# Antibody design against an acidic loop of a viral tail protein

An aspartate, the last of three in a row, marks a strongly acidic loop on the target, a tail protein from a viral metagenome. The binder is an antibody Fv, numbered sequentially along each chain. All structures and changes in binding described here are computed, and none has been checked by experiment.

Target sequence: MVDALLKPIQKARIHNIAVSSGADFLATDLSPSKPPTLFRVMISVDTATRFSAYLIFNGADVVISHFNQGIDLVANCLYIFDILVGSLDTINFIVDDDVTINDFTVQEITAGTQ

Starting heavy and light chains: VH: QVQLQQSGADLVRPGASVKLSCTASGFDLTKKAIHWVKQRPEQGLEWIGRIRTKKGDIKYAPKFQDKATLTADTSSNTAYLQLSSLTSEDTAVYYCGRFRYESSWGQGTTLTVSS VL: DIVMTQSQKLMSTSVGDRVSITCKASQIVRFVLAWYQQKPGQSPKPLIYLTRFRFTGVPDRFTGSGSGTDFTLTINNVQSDDLADYFCLQSATEPRTFGAGTKLELK

This is the structural model for those sequences.
């Protein structure tokens, strides 16, 4: 209790995640290593399409969260999105259309301890 | 507005080759993958493969690796499925299509391989 | 290859009934599963993607559920226009594979 009050400021730790895609998903299913976890995603597509996170909870509950407020990404623009997640089983990423992905990276950002 | 118009029915002899066409309207073929599917009454639907022309990205199901060749002509916005060394097992309806969120399918092309 | 099994080839129903069509994968496909409707002489029509999300224009009476290997398409308040073949498609792993289909007919 007292120790938590004495360390209010911590450095973020950034973990680049090696991604490999399936047929429709842009990555493998990712588990947050230390919830709450910030996932930072960078993406560029060659054709306008909607970009979303696919979230799985409690082994079965599925939620799709649309990035960019559900508005299609502009073609050939680099976007950076952050999604903060609590406890969940996995997260993955999908685009609506079968377009070319110019760039796609995922980082896991967690609070560091000093 | 998105349409995939396929070539008409074809009757061919065993051992020949055939090239089936799929012309897109309402979207640019170079920006979306086109998938091909074979349908036979007793064997159902089988995914043949997909092509994305701009990146040279072509994938085949292993079963069709030596049977099918996917190509495209970007100037005519048309994708092609070529089938070689035809046998009676190649008698089927062949569909082209887009999958995912904006799924659309062509009307199908009936291929009959008969002596 | 992932085998998709629809154990019911034919199902008989009445207008207004609730029908559940099942599809089982030989390997885990997570939630990357779609359902299609096909009427005789027509190309397949998309119904459901990612296990449970309806394509645009698909009535609310069509619902999808399931996870991992076991998936269900439920049709509530069956209409005469719903009489067709229904099949699943997995897109988690290439080659993409289809179920053999379930024909829905009136009693």
């Amino acid at each position: 209790m007292v120790d938590a009050l004495l360390k209010p400021i911590q450095k973020a730790r950034i973990h680049n995640i090696a991604v490999s895609s399936g047929a429709d998903f842009l990555a493998t299913d990712l588990s947050p290593s230390k919830p709450p976890t910030l996932f930072r995603v960078m993406i560029s597509v060659d054709t306008a399409t909607r970009f979303s996170a696919y979230l799985i909870f409690n082994g079965a509950d599925v939620v799709i969260s649309h990035f960019n407020q559900g508005i299609d990404l502009v073609a050939n623009c680099l976007y950076i999105f952050d999604i903060l997640v609590g406890s969940l089983d996995t997260i993955n990423f999908i685009v609506d259309d079968d377009v070319t992905i110019n760039d796609f990276t995922v980082q896991e950002i967690t609070a560091g301890t000093q | 507005q998105v349409q995939l118009q396929q070539s008409g029915a074809d009757l061919v002899r065993p051992g020949a080759s055939v090239k089936l066409s799929c012309t897109a309207s309402g979207f640019d073929l170079t920006k979306k993958a086109i998938h091909w599917v074979k349908q036979r009454p007793e064997q159902g639907l089988e995914w043949i493969g997909r092509i994305r022309t701009k990146k040279g990205d072509i994938k085949y199901a292993p079963k069709f690796q030596d049977k099918a060749t996917l190509t495209a002509d970007t100037s005519s916005n048309t994708a092609y499925l070529q089938l070689s060394s035809l046998t009676s097992e190649d008698t089927a309806v062949y569909y082209c299509g887009r999958f995912r969120y904006e799924s659309s399918w062509g009307q199908g092309t009936t291929l009959t391989v008969s002596s | 290859d992932i085998v998709m099994t629809q154990s019911q080839k034919l199902m008989s129903t009445s207008v207004g009934d609730r029908v559940s069509i099942t599809c089982k994968a030989s390997q885990i496909v997570r939630f990357v599963l779609a359902w299609y409707q096909q009427k005789p002489g027509q190309s397949p029509k998309p119904l459901i993607y990612l296990t449970r999300f309806r394509f645009t224009g698909v009535p609310d009476r069509f619902t999808g559920s399931g996870s991992g290997t076991d998936f269900t398409l439920t049709i509530n308040n069956v209409q005469s226009d719903d009489l067709a073949d229904y099949f699943c498609l997995q897109s988690a792993t290439e080659p993409r594979t289809f179920g053999a289909g379930t024909k829905l007919e009136l009693k």

That aspartate, target Asp98, initially meets heavy Ala33, His35 and Arg52. The light chain covers a strand surface bearing target Tyr54, Ile56, Val62 and Ile64. Each trial is compared with the parent sequence, the best design up to that point.

## Light Arg52 to Gln and Ser91 to Asp

These edits leave the modelled interface about level, and neither is kept. In CDR-L2, Gln52 preserves arginine's hydrogen bond to the backbone of target Val62, suggesting that this bond needs no charge. Light Asp91 only grazes the target, as serine did, while light Arg96 loses its salt bridge to target Asp24.

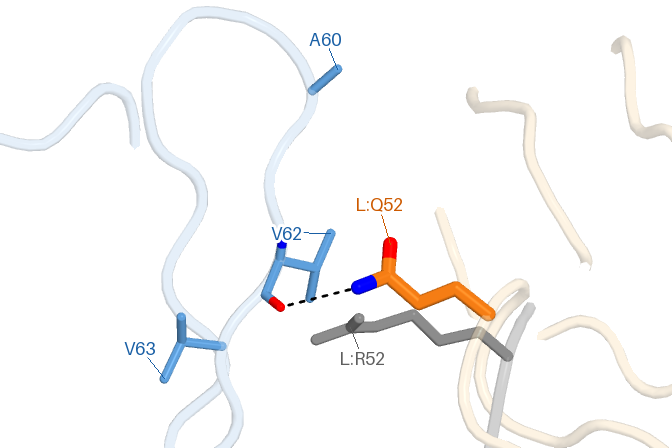
Light Arg52 to Gln near target Ala60, Val62 and Val63, with the old side chain gray, the new one orange and target residues blue. These views use one predicted model apiece and draw its polar contacts as dashes; some don't hold up in repeat predictions, and the text doesn't count them.

## Heavy Tyr101 to His and light Arg30 to Gln

The modelled interface is essentially unchanged, so the parent sequence stands. In CDR-H3, His101 stays against target Asp96 but lacks tyrosine's hydrogen bond to target Arg50. In CDR-L1, Gln30 gives up the salt bridge to target Asp29. New bridges from heavy Arg52 and Arg100 to target Asp46 and Asp98, respectively, may compensate.

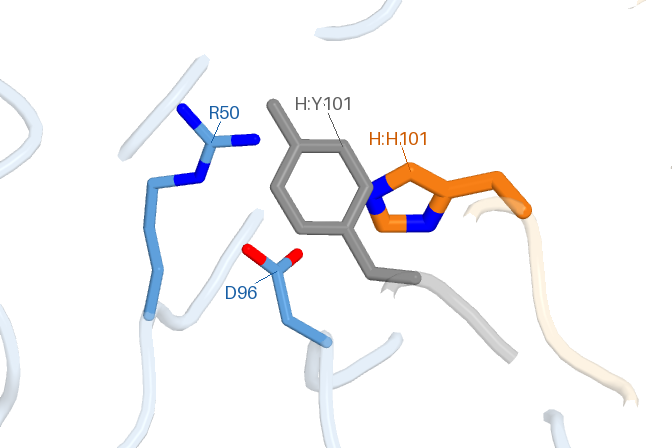
Heavy Tyr101 to His beside target Arg50 and Asp96.

## Heavy Lys32 to Tyr and Arg50 to Asn, light Leu50 to Trp and Arg96 to Val

The modelled interface deteriorates, and the edits are dropped. No reliable pose emerges. The set removes salt bridges from heavy Lys32 to target Asp97 and from light Arg96 to target Asp24, and enlarges a leucine resting on target Tyr54 and Ile94. Lost charge or crowding could be responsible.

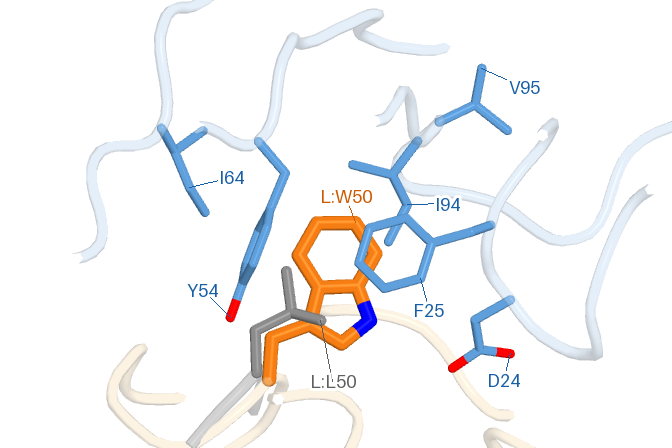
Light Leu50 to Trp, laid onto the parent pose, near target Tyr54, Ile64 and Ile94.

## Heavy Ala33 to Ser and Tyr101 to Phe, light Phe31 to Tyr and Arg52 to Gln

Here the modelled interface improves, and all four edits enter the parent sequence. Heavy Ser33 remains against target Asp98, without alanine's backbone hydrogen bond. Heavy Phe101 trades the bond to target Arg50 for nonpolar contact with target Ile94. Light Tyr31 still covers target Tyr54, Ile56 and Val62, and light Gln52 holds the Val62 backbone. The pose shifts, bringing heavy Arg52 to target Asp46 and Thr100, so no single edit can be credited.

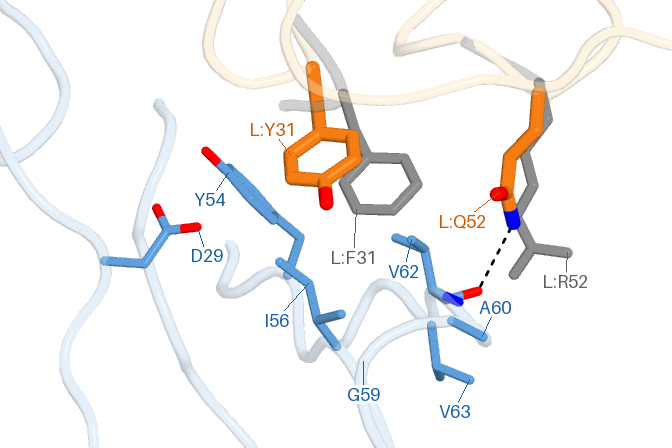
Light Phe31 to Tyr and Arg52 to Gln near target Tyr54, Ile56 and Val62.

## Heavy Arg52 to His and Lys54 to Arg

With this CDR-H2 pair the modelled interface deteriorates, and the parent sequence is retained. Arg52 links target Asp46, Thr100 and the Asp98 backbone, whereas the shorter, largely neutral histidine merely rests against Asp98. Heavy Arg54 loses lysine's hold on the target Asp46 backbone despite keeping its charge. Reach and geometry appear to matter here.

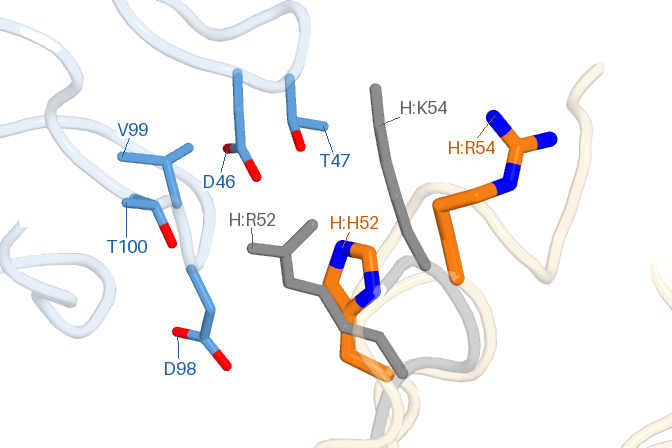
Heavy Arg52 to His and Lys54 to Arg near target Asp46, Asp98 and Thr100.

## Heavy Glu102 to Ile, light Arg30 to His, Phe53 to Leu and Arg96 to Ala

A severe deterioration of the modelled interface rules out this set. The binder cannot be placed with confidence. In the parent, heavy Glu102 and light Arg30 make little or no contact, while light Phe53 lies on target Ile64 and light Arg96 now pairs with target Asp98. Losing that salt bridge is a plausible, unisolated cause.

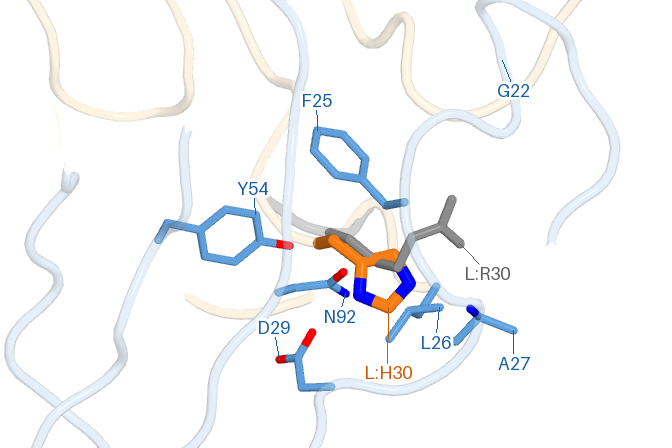
Light Arg30 to His, laid onto the parent pose, near target Asp29, Tyr54 and Asn92.

## Heavy Phe101 to Tyr and light Arg30 to Asp

The modelled interface deteriorates, and both edits are discarded. Heavy Tyr101 contacts target Arg50 in place of Ile94. Light Asp30 brings negative charge close to target Asp24 and Asp29, and the likely repulsion may outweigh new hydrogen bonds to target Ser20 and Ser21.

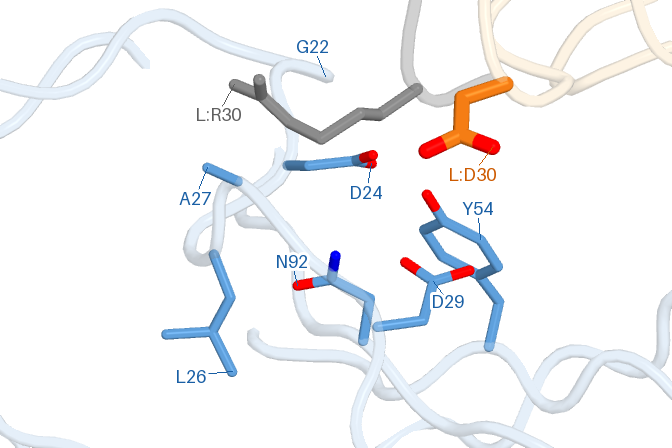
Light Arg30 to Asp near target Asp24 and Asp29.

## Heavy Lys32 to Ser, Arg50 to Glu and Lys55 to Arg, light Ala92 to Thr

Under these edits the modelled interface deteriorates sharply, and none is kept. There is no dependable pose to inspect. Heavy Ser32 cannot form lysine's salt bridge to target Asp97, and heavy Glu50 reverses a charge beside target Asp98, both probably unfavorable at an acidic loop. The other two positions have only marginal contacts in the parent.

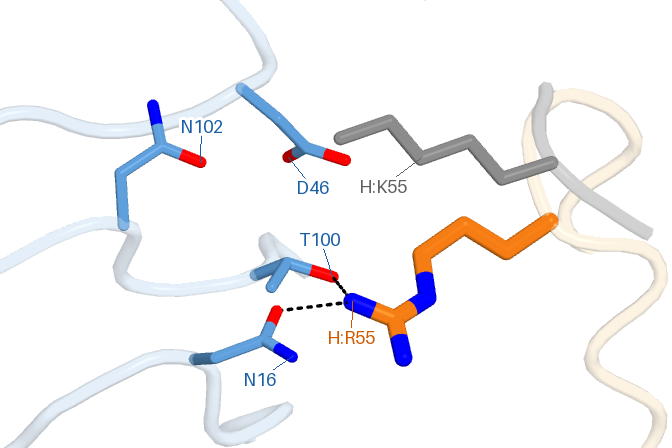
Heavy Lys55 to Arg near target Asp46, Thr100 and Asn102.

## Heavy Lys31 to Arg and Ser33 to His

This CDR-H1 pair makes the modelled interface deteriorate greatly and is set aside. No convincing complex is predicted. Heavy Lys31 only brushes target Thr47, but Ser33 sits directly against target Asp98, where a ring may not fit.

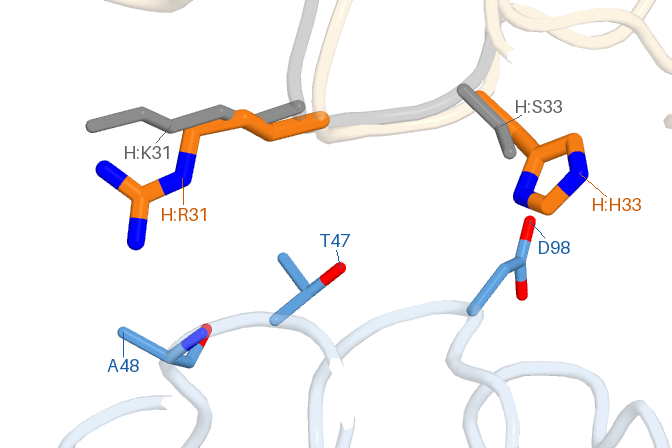
Heavy Lys31 to Arg and Ser33 to His near target Thr47, Ala48 and Asp98.

## Heavy Lys54 to Asn and Phe101 to Tyr, light Val32 to Leu and Arg96 to Asn

The modelled interface deteriorates steeply, leaving the parent sequence in place. The pose is too uncertain to explain why. The asparagines remove positive charges facing target Asp46 and Asp98, which may matter more than the hydroxyl added at heavy 101 or the enlargement of light Val32, which has no stable contact.

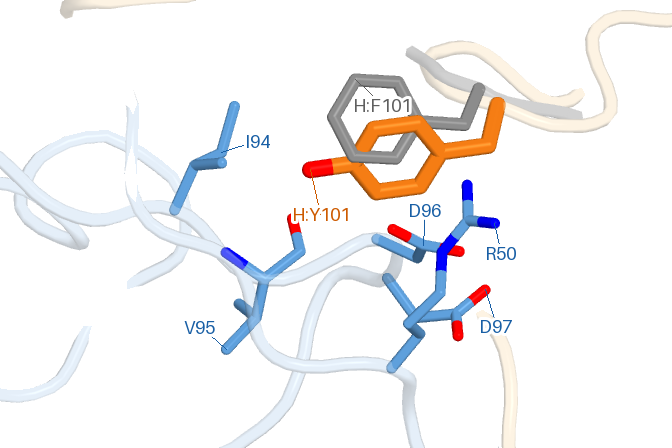
Heavy Phe101 to Tyr, laid onto the parent pose, near target Arg50, Ile94 and Asp96.

## Heavy Lys31 to Arg and Ser33 to Ala, light Tyr31 to Asn and Thr93 to Ile

These edits are rejected because the modelled interface deteriorates. Light Asn31 gains a backbone hydrogen bond with target Tyr54 but no longer reaches target Ile56, and the other edited positions keep their roles. As the pose shifts, heavy Lys54 leaves target Asp46 and heavy Arg98 leaves target Asp97. The aromatic ring may help to seat the binder.

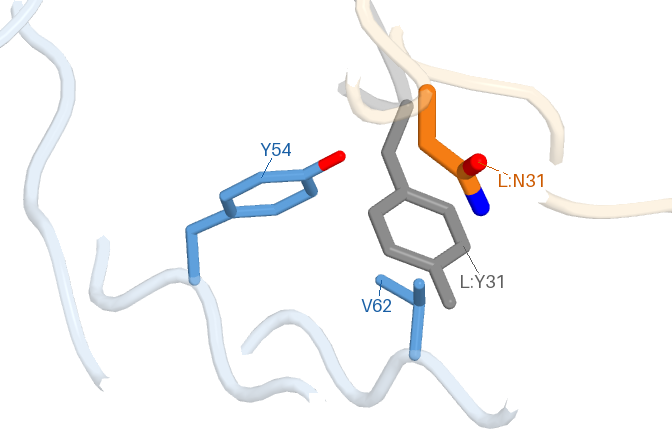
Light Tyr31 to Asn near target Tyr54 and Val62, with the old binder laid onto the new pose.

## Heavy Lys32 to Tyr and Phe101 to Asn

The modelled interface improves, giving a new parent sequence. Heavy Tyr32 forgoes the salt bridge to target Asp97 but lies against it and Thr47, and hydrogen-bonds to the target Ala48 backbone. Heavy Asn101 exchanges nonpolar contact for a hydrogen bond to target Asp96. Light Glu94 and Arg96 also engage target Ser20 and Ser21. Neither heavy position evidently requires its former chemistry.

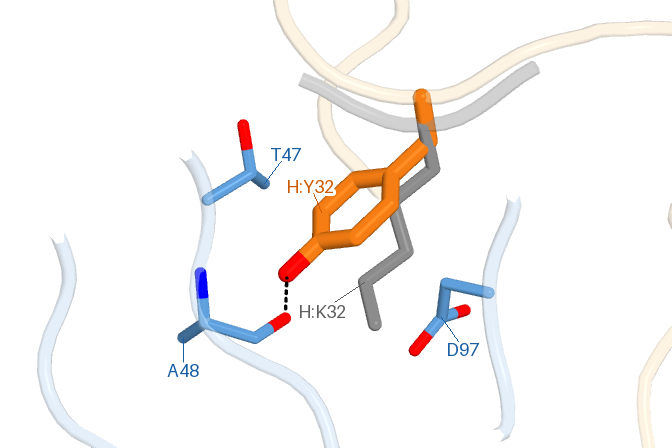
Heavy Lys32 to Tyr beside target Thr47, Ala48 and Asp97.

## Heavy Tyr32 to Lys and light Ala92 to Tyr

With these edits the modelled interface deteriorates, so the parent sequence stays. Heavy Lys32 restores the bridge to target Asp97, and light Tyr92, in CDR-L3, adds a hydrogen bond to target Asp24. However, the ring against Asp97 is gone, and heavy Arg100 loses its bridge to target Asp96. The contacts do not clearly explain the net loss.

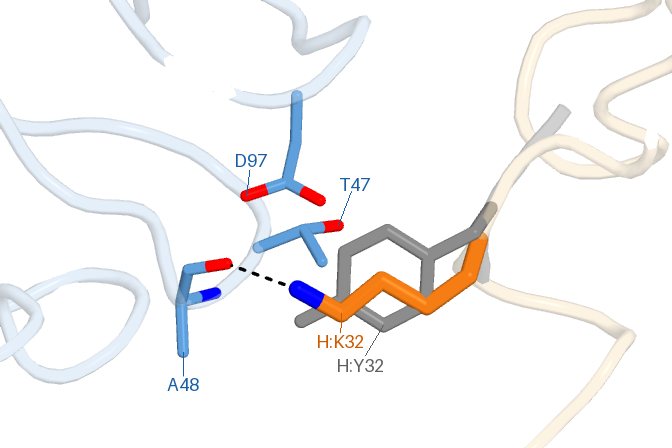
Heavy Tyr32 to Lys beside target Thr47, Ala48 and Asp97.

## Light Val32 to Ile and Phe53 to Ile

The modelled interface improves, and both isoleucines are carried forward. Light Ile32 settles against target Asp24, which valine only skims. Light Ile53 keeps target Val62 and Ile64 while releasing Val63, and framework light Tyr49 joins it on Ile64. Heavy Lys54 and Arg100 gain bridges to target Asp46 and Asp72, respectively. A closer fit of the branched side chains may underlie the gain.

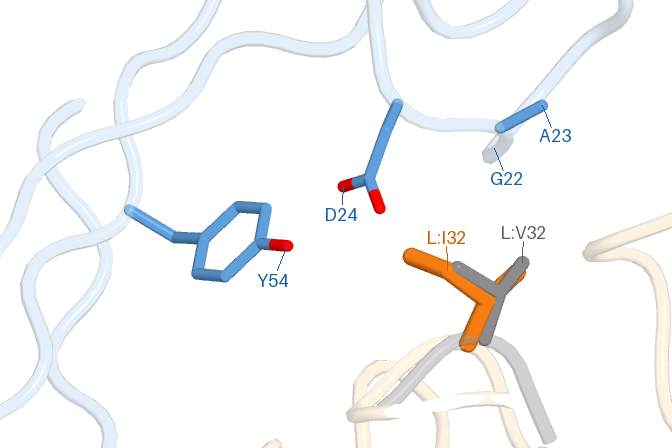
Light Val32 to Ile near target Gly22, Ala23 and Asp24.

## Heavy Tyr32 to Trp and Ser33 to Tyr, light Tyr49 to Leu and Glu94 to Asn

The modelled interface deteriorates drastically, and the edits are abandoned. No trustworthy pose remains. Larger rings may crowd target Asp97 and Asp98, where heavy Ser33 now makes a hydrogen bond. The light edits also disturb contacts with target Ile64 and Ser20, so the cause is unresolved.

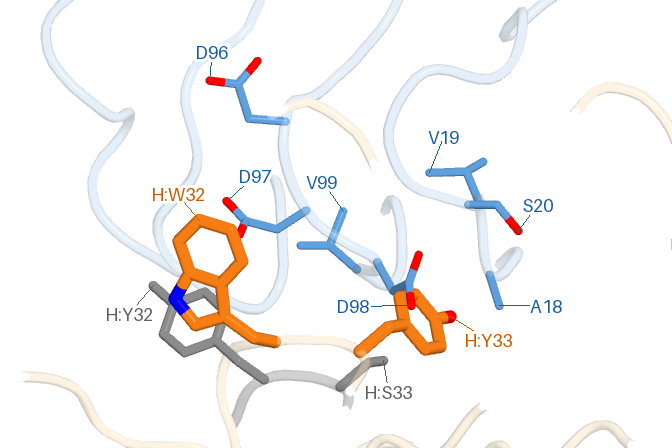
Heavy Tyr32 to Trp and Ser33 to Tyr, laid onto the parent pose, near target Asp96, Asp97 and Asp98.

## The resulting design

The best design carries heavy Tyr32, Ser33 and Asn101 with light Tyr31, Ile32, Gln52 and Ile53. Its modelled interface is confident and greatly improved over the start.

Final heavy and light chains: VH: QVQLQQSGADLVRPGASVKLSCTASGFDLTKYSIHWVKQRPEQGLEWIGRIRTKKGDIKYAPKFQDKATLTADTSSNTAYLQLSSLTSEDTAVYYCGRFRNESSWGQGTTLTVSS VL: DIVMTQSQKLMSTSVGDRVSITCKASQIVRYILAWYQQKPGQSPKPLIYLTQIRFTGVPDRFTGSGSGTDFTLTINNVQSDDLADYFCLQSATEPRTFGAGTKLELK

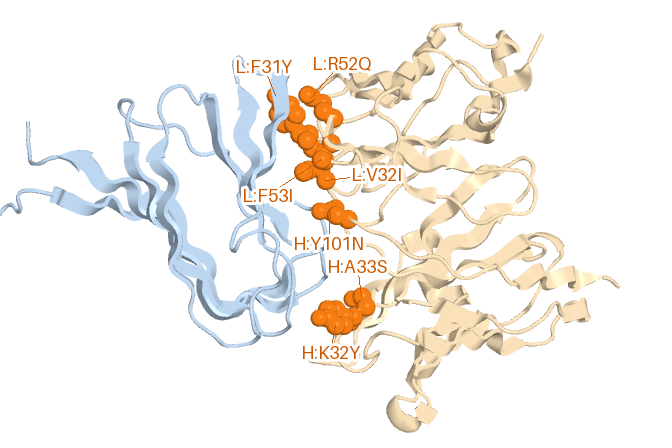
The final complex, with the target pale blue, the binder pale orange and side chains that differ from the start as orange spheres.

## What the target asks of a binder

The predictions favor positive side chains facing the target's aspartates: heavy Arg52 and Lys54 at Asp46, heavy Arg98 and Arg100 around Asp96 and Asp97, light Arg96 at Asp98, and light Arg30 at Asp24 and Asp29. Beside the acidic loop, they favor tyrosine at heavy 32, a small residue at heavy 33 and a hydrogen-bonding histidine at heavy 35.

On the target's strands, they favor an aromatic at light 31 over Tyr54 and Ile56, a hydrogen-bond donor at light 52 for the Val62 backbone, and isoleucine at light 53 against Val62 and Ile64. Isoleucine also suits light 32, beside target Asp24.

Rings at heavy 33, acids at heavy 50 or light 30, and replacement of heavy Arg52, heavy Lys54 or light Arg96 all accompany poorer predictions. They are best avoided, although each was tested only alongside other edits.